Antibody Fv mutants against a PilZ domain-containing protein

The target was a PilZ domain-containing protein. Its binding site lay across a set of β-strands, the adjoining loops and the start of a helix.

Target sequence: MIQDTRRAPRRQPTDLVPVTDMLSEAQIGRLGNVSETGMLLLASVPLHDDALYQLRFALPERAGRATEIDVGVHLLWSEAAHAPGQAWAGFRFLTMSEPHRQRLRAWIAEEHLV

Starting Fv: VH: QVQLQESGPGLVKPSETLSLTCTVSGFSINYYLVHWVRQAPGKGLEWLGVILDEVFRLYNTPFTSRLTISVDTSKNQFSLKLSSVTAADTAVYYCARLDVVFFDHWGQGTLVTVSS VL: EIVLTQSPDFQSVTPKEKVTITCRASQSIAKFLHWYQQKPDQSPKLLIKHASELVSGIPSRFSGSGSGTDFTLTINSLEAEDAATYYCQQADIFIVTFGQGTKLEIK

Structure prediction before any mutation:
């Protein structure tokens, strides 16, 4: 059976990566895993089904500086997490600049290098 | 090379439907949002709306009853239809590419005149 | 809806002078205020993104500052080619608003 190539590779950061709402600057959770096409969030605030968000998070890069990634996203699903007041949320990306997408792609690919 | 190009009739009669196309190239429409913006002669920029995908659209409130934005992904084309036009709809119409929160590329614009 | 109010609406200025244009948002938008230049019969052109980040290829005489609700575009040592209308813009969950514009004329 041919592998399903429709799912992009994912990487989970080893450190805590806060995710903020761009305009309010409020932290809404922390980054779970992420691909070129979507992200998983461990949300610490209530989210609305089918809602849209503009989010920012910093990729932890080896060079010592984190690179901020801006994304426009659509909430696809959420489900309660083990801890009270937390929920897992899956987002698809609606918009991300080409430079940020290339940085994200490179960061994901690093997991395959030694 | 990122390009956006508006096209359509330059003259539309009152009460009819204004119909425009924006053809894009040099980028993936899966990663950028294309918005419609207009500018009446001598006036400021007015945001009209955006299509997020085949399901979701966001329209500026005054236009929600008259505006339809659509996309044909096979042709890299966005369409705008504005029904029941009046002279107040005379404007230069732009399509523009949104990079999350700012417009980094604009089409040249096309003038549409609403006149009997 | 987030309203952006520019000031002034119009300014006539002498070349080589410093020009300041302001944009006020009706609620906080952090640093996510962007500036455009539009010359007669042309499309808008992005000058500054994220309040203060000068876009590649834009002359260094242009600068931006501010956060929250109050933002400023500054043109140091104005040149004749800077005669244009300037707009501020924000996007709140993809809903876009523009300021009403500031027209600069060079004397």
């Amino acid at each position: 059976m041919i592998q399903d190539t429709r799912r992009a590779p994912r990487r989970q950061p080893t450190d805590l990566v806060p995710v903020t709402d761009m305009l309010s600057e409020a932290q809404i959770g922390r980054l779970g895993n992420v691909s070129e096409t979507g992200m998983l969030l461990l949300a610490s605030v209530p989210l609305h089904d089918d809602a849209l968000y503009q989010l920012r998070f910093a990729l932890p890069e080896r060079a010592g500086r984190a690179t901020e990634i801006d994304v426009g996203v659509h909430l696809l699903w959420s489900e309660a997490a083990h801890a009270p007041g937390q929920a897992w949320a899956g987002f698809r990306f609606l918009t991300m600049s080409e430079p940020h997408r290339q940085r994200l792609r490179a960061w994901i690919a690093e997991e395959h290098l030694v | 090379q990122v390009q956006l190009q508006e096209s359509g009739p330059g003259l539309v009669k009152p009460s009819e439907t204004l119909s425009l196309t924006c053809t894009v190239s040099g980028f993936s429409i899966n990663y950028y949002l294309v918005h419609w913006v207009r500018q009446a002669p001598g006036k400021g920029l007015e945001w009209l709306g955006v299509i997020l995908d085949e399901v979701f659209r966001l329209y500026n409130t005054p236009f929600t009853s008259r505006l339809t934005i659509s996309v044909d992904t096979s042709k890299n084309q966005f369409s705008l239809k504005l029904s029941s036009v009046t002279a107040a709809d005379t404007a230069v119409y732009y399509c523009a590419r949104l990079d999350v929160v700012f417009f980094d590329h604009w089409g040249q614009g096309t003038l549409v005149t609403v006149s009997s | 809806e987030i309203v952006l109010t520019q000031s002034p609406d119009f300014q006539s200025v002498t070349p080589k002078e410093k020009v300041t244009i302001t944009c006020r948002a009706s609620q906080s938008i952090a640093k996510f205020l962007h500036w455009y230049q539009q010359k007669p019969d042309q499309s808008p052109k992005l000058l500054i993104k994220h309040a203060s980040e000068l876009v590649s290829g834009i002359p260094s005489r242009f600068s931006g500052s501010g956060s929250g609700t109050d933002f400023t575009l500054t043109i140091n040592s104005l040149e004749a080619e800077d005669a244009a209308t300037y707009y501020c813009q924000q996007a709140d969950i993809f809903i876009v608003t523009f300021g009403q514009g500031t027209k600069l004329e060079i004397k």

All structures and outcomes described here are computed predictions, unverified by measurement. H: and L: mark the binder's heavy and light chains, and target residues have no prefix. Numbering is sequential along each chain and follows no antibody scheme. Each mutant was made from and compared with the reference, the best design up to that point.

The first mutation was L:F32→L in CDR-L1, where the phenylalanine lay against M22, L23 and R56. Following this mutation, the complex showed improved predicted binding, and the mutant became the reference. Leucine kept M22 and L23 but left R56, and L:K31 no longer sat near that like charge. Relief of this repulsion may have outweighed the loss of H:V100's contact with M22 and backbone hydrogen bond to Q54.

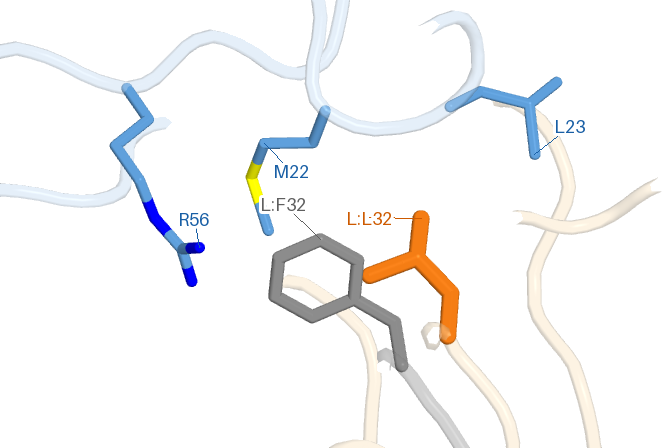
L:F32→L, with the old side chain in gray, the new one in orange and target residues M22, L23 and R56 in blue. Each close-up shows one of several predicted models, with close polar atoms joined by dashes; only those that persist from model to model count as bonds in the text.

H:L33→H and H:V101→S together replaced a CDR-H1 leucine resting on T95 and a CDR-H3 valine touching M22. Once both were made, the binder was predicted to grip far more loosely than the reference, and they were dropped. Histidine contacted L94 and T95 and hydrogen-bonded to the L94 backbone, while serine only grazed Q54. Packing shifted elsewhere, with H:V100 losing V71 and L:F94 losing Q54. A polar ring may have fitted poorly against the strand, though this mutant could not separate the two mutations.

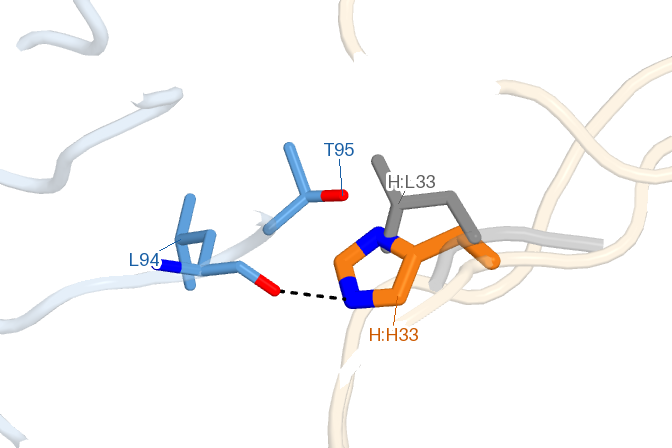
H:L33→H beside L94 and T95.

In CDR-L3, L:I93→P replaced an isoleucine that touched L52 and made a backbone hydrogen bond to Q54. The mutant showed a gain in computed affinity and became the reference. Proline lay along L52, Y53 and Q54, and the backbones of H:V100 and L:A91 both regained hydrogen bonds to Q54. Removing the bulky, branched side chain probably let the neighbouring loops settle around that glutamine.

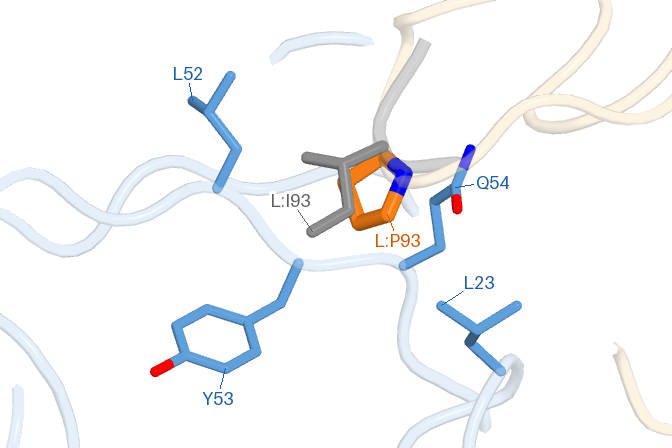
L:I93→P with L23, L52, Y53 and Q54.

H:I29→M altered a CDR-H1 residue whose only contact was a backbone-to-backbone hydrogen bond with M1. Introducing it kept the predicted affinity about level, and the reference stood. Methionine traded that bond for packing against M1, and the target's terminal residue may simply have offered little either way.

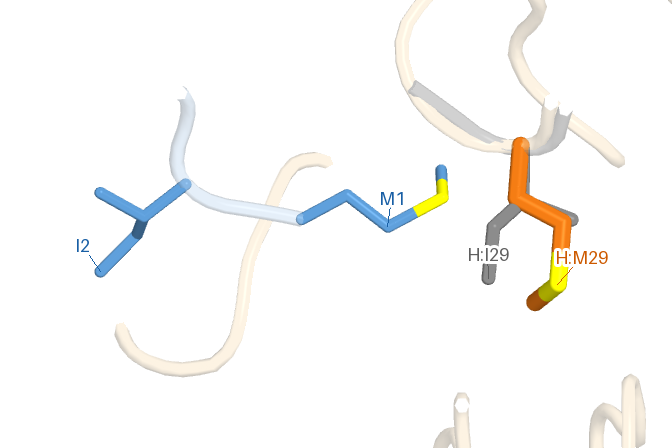
H:I29→M near M1 and I2.

H:Y32→F was paired with H:F56→D. The CDR-H1 tyrosine had touched S97 and hydrogen-bonded to the E98 backbone, and the CDR-H2 phenylalanine had leaned on H74. Following these mutations, modelled binding was essentially unchanged, and neither was kept. H:F32 retained S97 without the hydrogen bond, and H:D56 hardly reached H74 or R92. New contacts nearby, including a hydrogen bond from H:D99 to the S97 backbone, may have offset the losses.

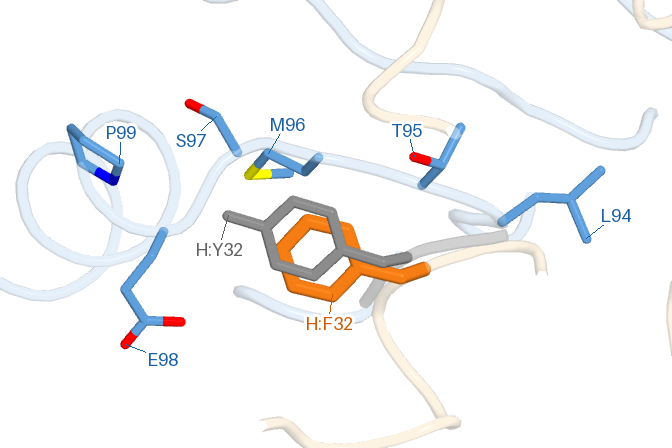
H:Y32→F along the target stretch from L94 to P99.

L:I29→T put a smaller, polar residue where a CDR-L1 isoleucine had packed against L23. With it in place, the binder was expected to hold about as tightly as the reference, which was retained. Threonine only brushed L23, suggesting that this particular hydrophobic contact contributed little.

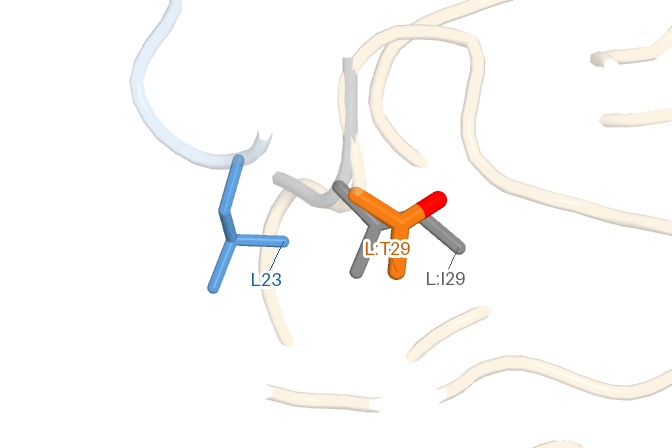
L:I29→T next to L23.

The next mutant combined H:I29→M, at the residue backbone-bonded to M1, with H:D99→H, at a CDR-H3 aspartate that scarcely met S97. It showed a large loss in computed affinity and was set aside. Histidine packed against S97, and methionine had no stable contact. Since H:I29→M alone had been neutral, the histidine was the likely cause. Its bulk, or the missing negative charge, may have disturbed the nearby loops: H:V100 lost its packing against Q54, H:V101 left M22, and H:Y31 lost a backbone hydrogen bond to T95.

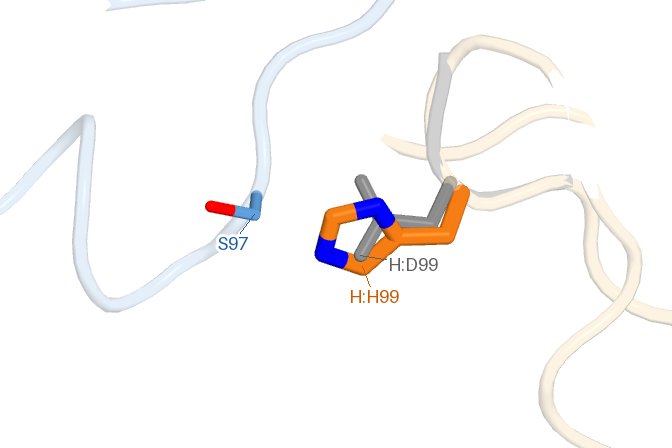
H:D99→H beside S97.

H:F56→K and H:V101→S replaced the phenylalanine on H74 and the valine that now touched M22 and Q54. Introducing the pair raised the predicted affinity, and both entered the reference. Lysine kept the H74 contact and added a salt bridge to D50, while serine made only glancing contact with Q54. The salt bridge was the most plausible source of the gain, although neither mutation was tried alone. The serine's presence here also pointed to H:L33→H as the likelier culprit in the earlier pairing.

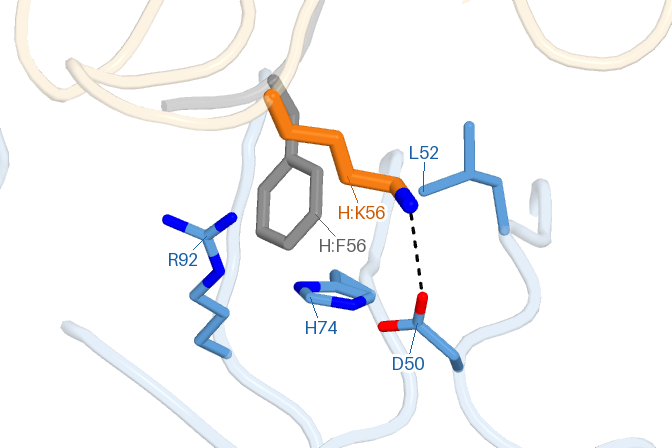
H:F56→K among D50, L52, H74 and R92.

H:Y32→N removed a ring that lay against M96 and S97 and hydrogen-bonded to the E98 backbone. Following the mutation, the complex showed much the same predicted binding, so the tyrosine stayed. Asparagine gave up those contacts and formed a backbone-to-backbone hydrogen bond with L94, which may have compensated.

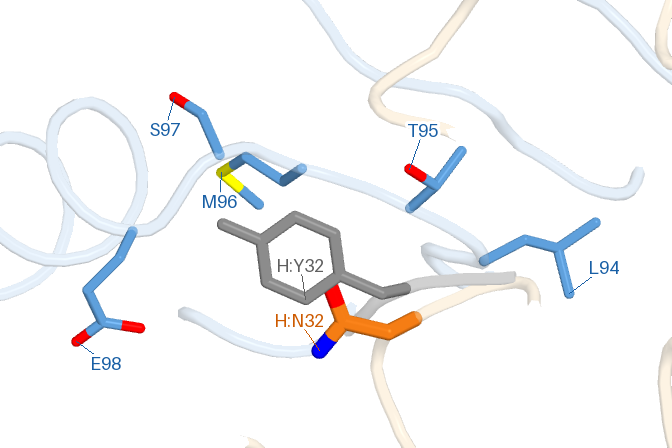
H:Y32→N with L94, T95, M96, S97 and E98.

L:S28→P changed a CDR-L1 serine that just reached L23. Once it was made, the modelled grip about matched that of the reference, and the mutation was not adopted. Proline made no lasting contact with the target, as would suit a position at the rim of the interface.

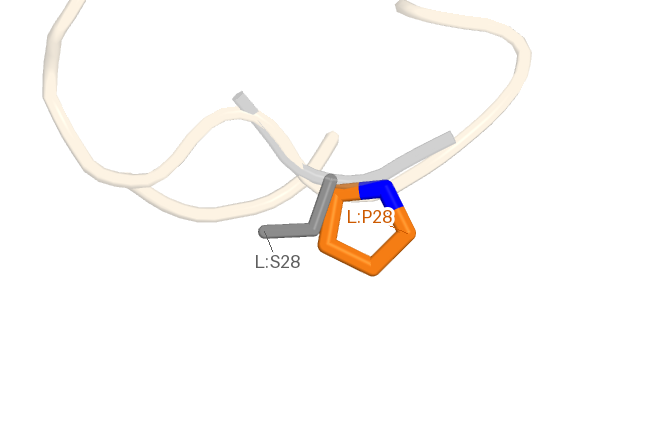
L:S28→P, with no target residue near enough to draw.

H:Y31→N replaced a CDR-H1 tyrosine that rested on R101, hydrogen-bonded to the E36 backbone and paired its own backbone with that of M96. This mutant showed no real change in computed affinity and was not carried forward. Asparagine lost E36, kept the M96 bond and the R101 contact, and added hydrogen bonds to R101. One set of polar contacts apparently substituted for another.

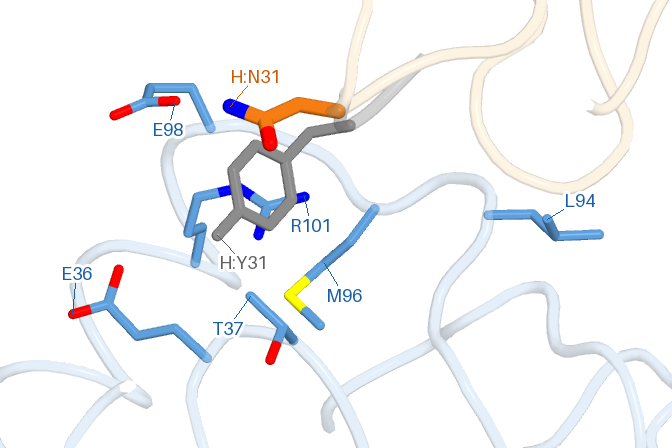
H:Y31→N with E36, M96, R101 and their neighbours.

L:P93→G removed the ring lying along L52, Y53 and Q54. Introducing glycine left the predicted affinity about where it was, and proline was retained. Glycine lost the packing but made a backbone hydrogen bond to Q54, while H:L58 picked up L52. The earlier gain at this position may therefore have owed more to removing isoleucine than to anything unique to proline.

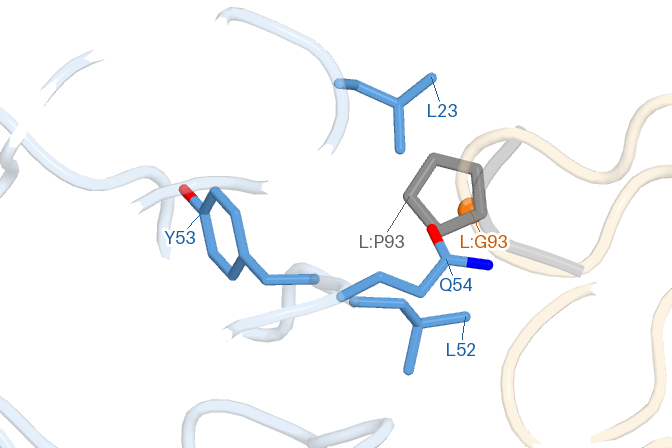
L:P93→G with L23, L52, Y53 and Q54.

H:Y31→W and L:L32→R enlarged two residues, the tyrosine contacting E36, M96 and R101 and the leucine on M22 and L23. Following these mutations, predicted binding was severely impaired, and the reference stood. Tryptophan spread onto T37 and F93, and arginine kept M22 and L23 while hydrogen-bonding to Q54. Elsewhere, H:L98 lost its backbone hydrogen bond to T95 and L:I29 left L23. The contacts did not readily explain so large a drop. A positive charge on a hydrophobic patch near R56 could have been costly, but so could the larger ring.

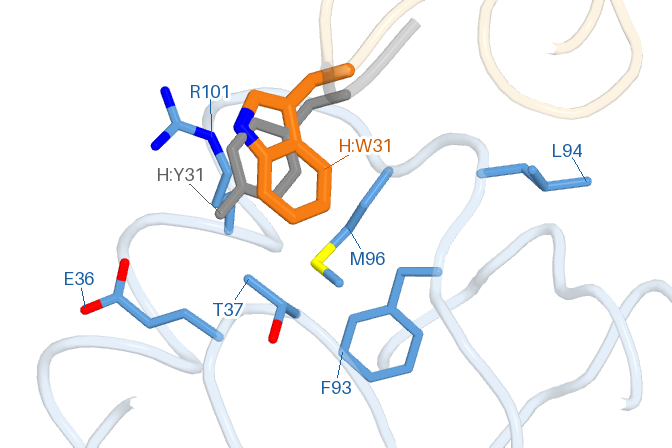
H:Y31→W among E36, T37, F93, L94, M96 and R101.

H:L98→G stripped the side chain from a CDR-H3 residue that bonded to T95 through its backbone. With this mutation, the binder was predicted to hold the target more loosely than the reference, so leucine stayed. Glycine hardly met T95, and H:V100 and L:F94 lost a hydrogen bond and a packing contact there, respectively. The leucine probably helped shape the loop in a way that flexible glycine could not.

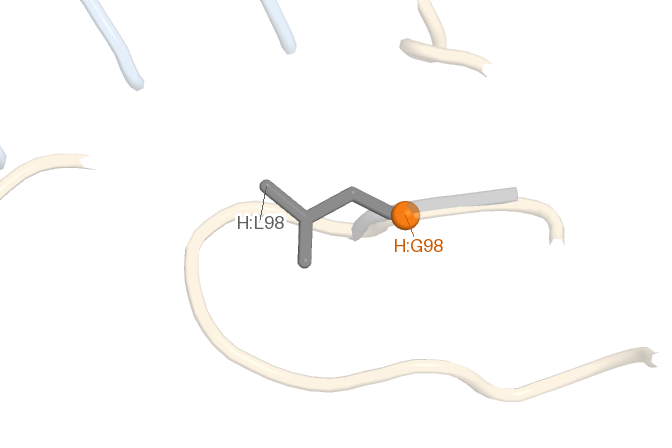
H:L98→G, with no target residue close enough to show.

H:V100→T swapped a methyl group for a hydroxyl on a CDR-H3 valine that nestled among Q54, D70, V71 and T95, with backbone hydrogen bonds to Q54 and T95. The mutant showed a loss in computed affinity and was dropped. Threonine kept only the bond to Q54, and H:L98 and L:A91 lost their own backbone bonds to the target. As the two side chains are similar in shape, the added polarity was the likely problem.

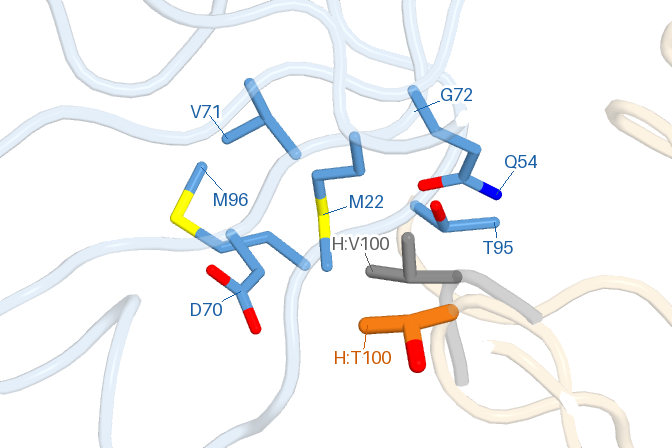
H:V100→T with Q54, D70, V71, T95 and nearby residues.

H:Y32→V and H:V100→I changed the tyrosine on M96, S97 and E98 together with that same enclosed valine. Introducing them lowered the predicted affinity, and neither was kept. H:V32 only skimmed L94 and T95. H:I100 kept the valine's packing and reached M22, but lost the backbone hydrogen bond to T95. Either the thinner contact in CDR-H1 or the extra bulk in CDR-H3 could have been responsible.

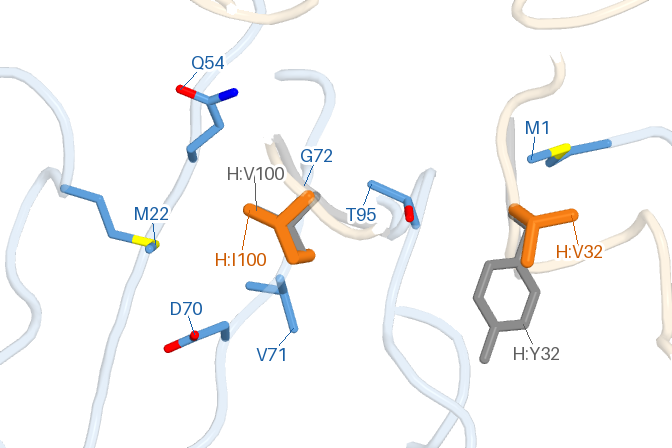
H:V100→I and H:Y32→V with M1, M22, Q54, D70, V71, G72 and T95.

The best design overall carried L:F32→L, L:I93→P, H:F56→K and H:V101→S. It was predicted to bind far better than the starting Fv, and its interface was modelled with confidence.

Final Fv: VH: QVQLQESGPGLVKPSETLSLTCTVSGFSINYYLVHWVRQAPGKGLEWLGVILDEVKRLYNTPFTSRLTISVDTSKNQFSLKLSSVTAADTAVYYCARLDVSFFDHWGQGTLVTVSS VL: EIVLTQSPDFQSVTPKEKVTITCRASQSIAKLLHWYQQKPDQSPKLLIKHASELVSGIPSRFSGSGSGTDFTLTINSLEAEDAATYYCQQADPFIVTFGQGTKLEIK

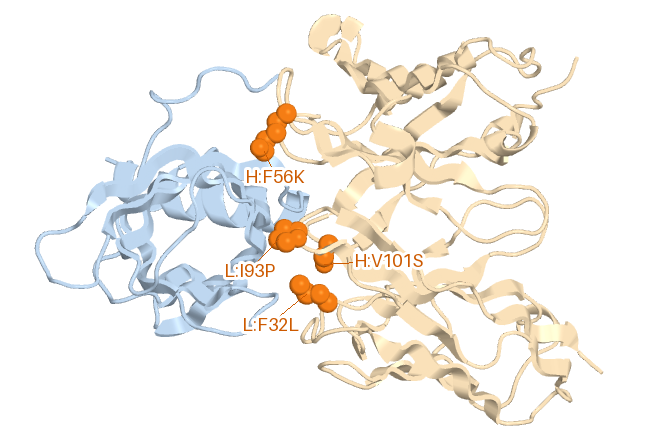
The final complex, with the target in pale blue, the binder in pale orange and the side chains that differ from the start as orange spheres.

Taken together, the predictions favored a binder anchored on the strand residues Q54 and T95. That meant a small, nonpolar valine at H:100, leucine over glycine at H:98, and intact backbone hydrogen bonds from these residues and L:A91. Around this core they favored a compact residue at L:93, leucine at L:32 against M22 and L23, and lysine at H:56 within reach of D50, accompanied by serine at H:101. The aromatic packing of L:F94 and the salt bridge from H:D53 to R92 were also part of the interface, though neither residue was varied.

The models tolerated the substitutions tried at L:28 and L:29, methionine at H:29, and asparagine at H:31 or H:32. They disfavored a polar side chain at H:100, glycine at H:98 and histidine at H:99, and probably histidine at H:33. Tryptophan at H:31 with arginine at L:32, and valine at H:32 with isoleucine at H:100, were disfavored as pairs. Added contacts from a larger side chain did not improve predicted binding when the interactions around Q54 and T95 suffered.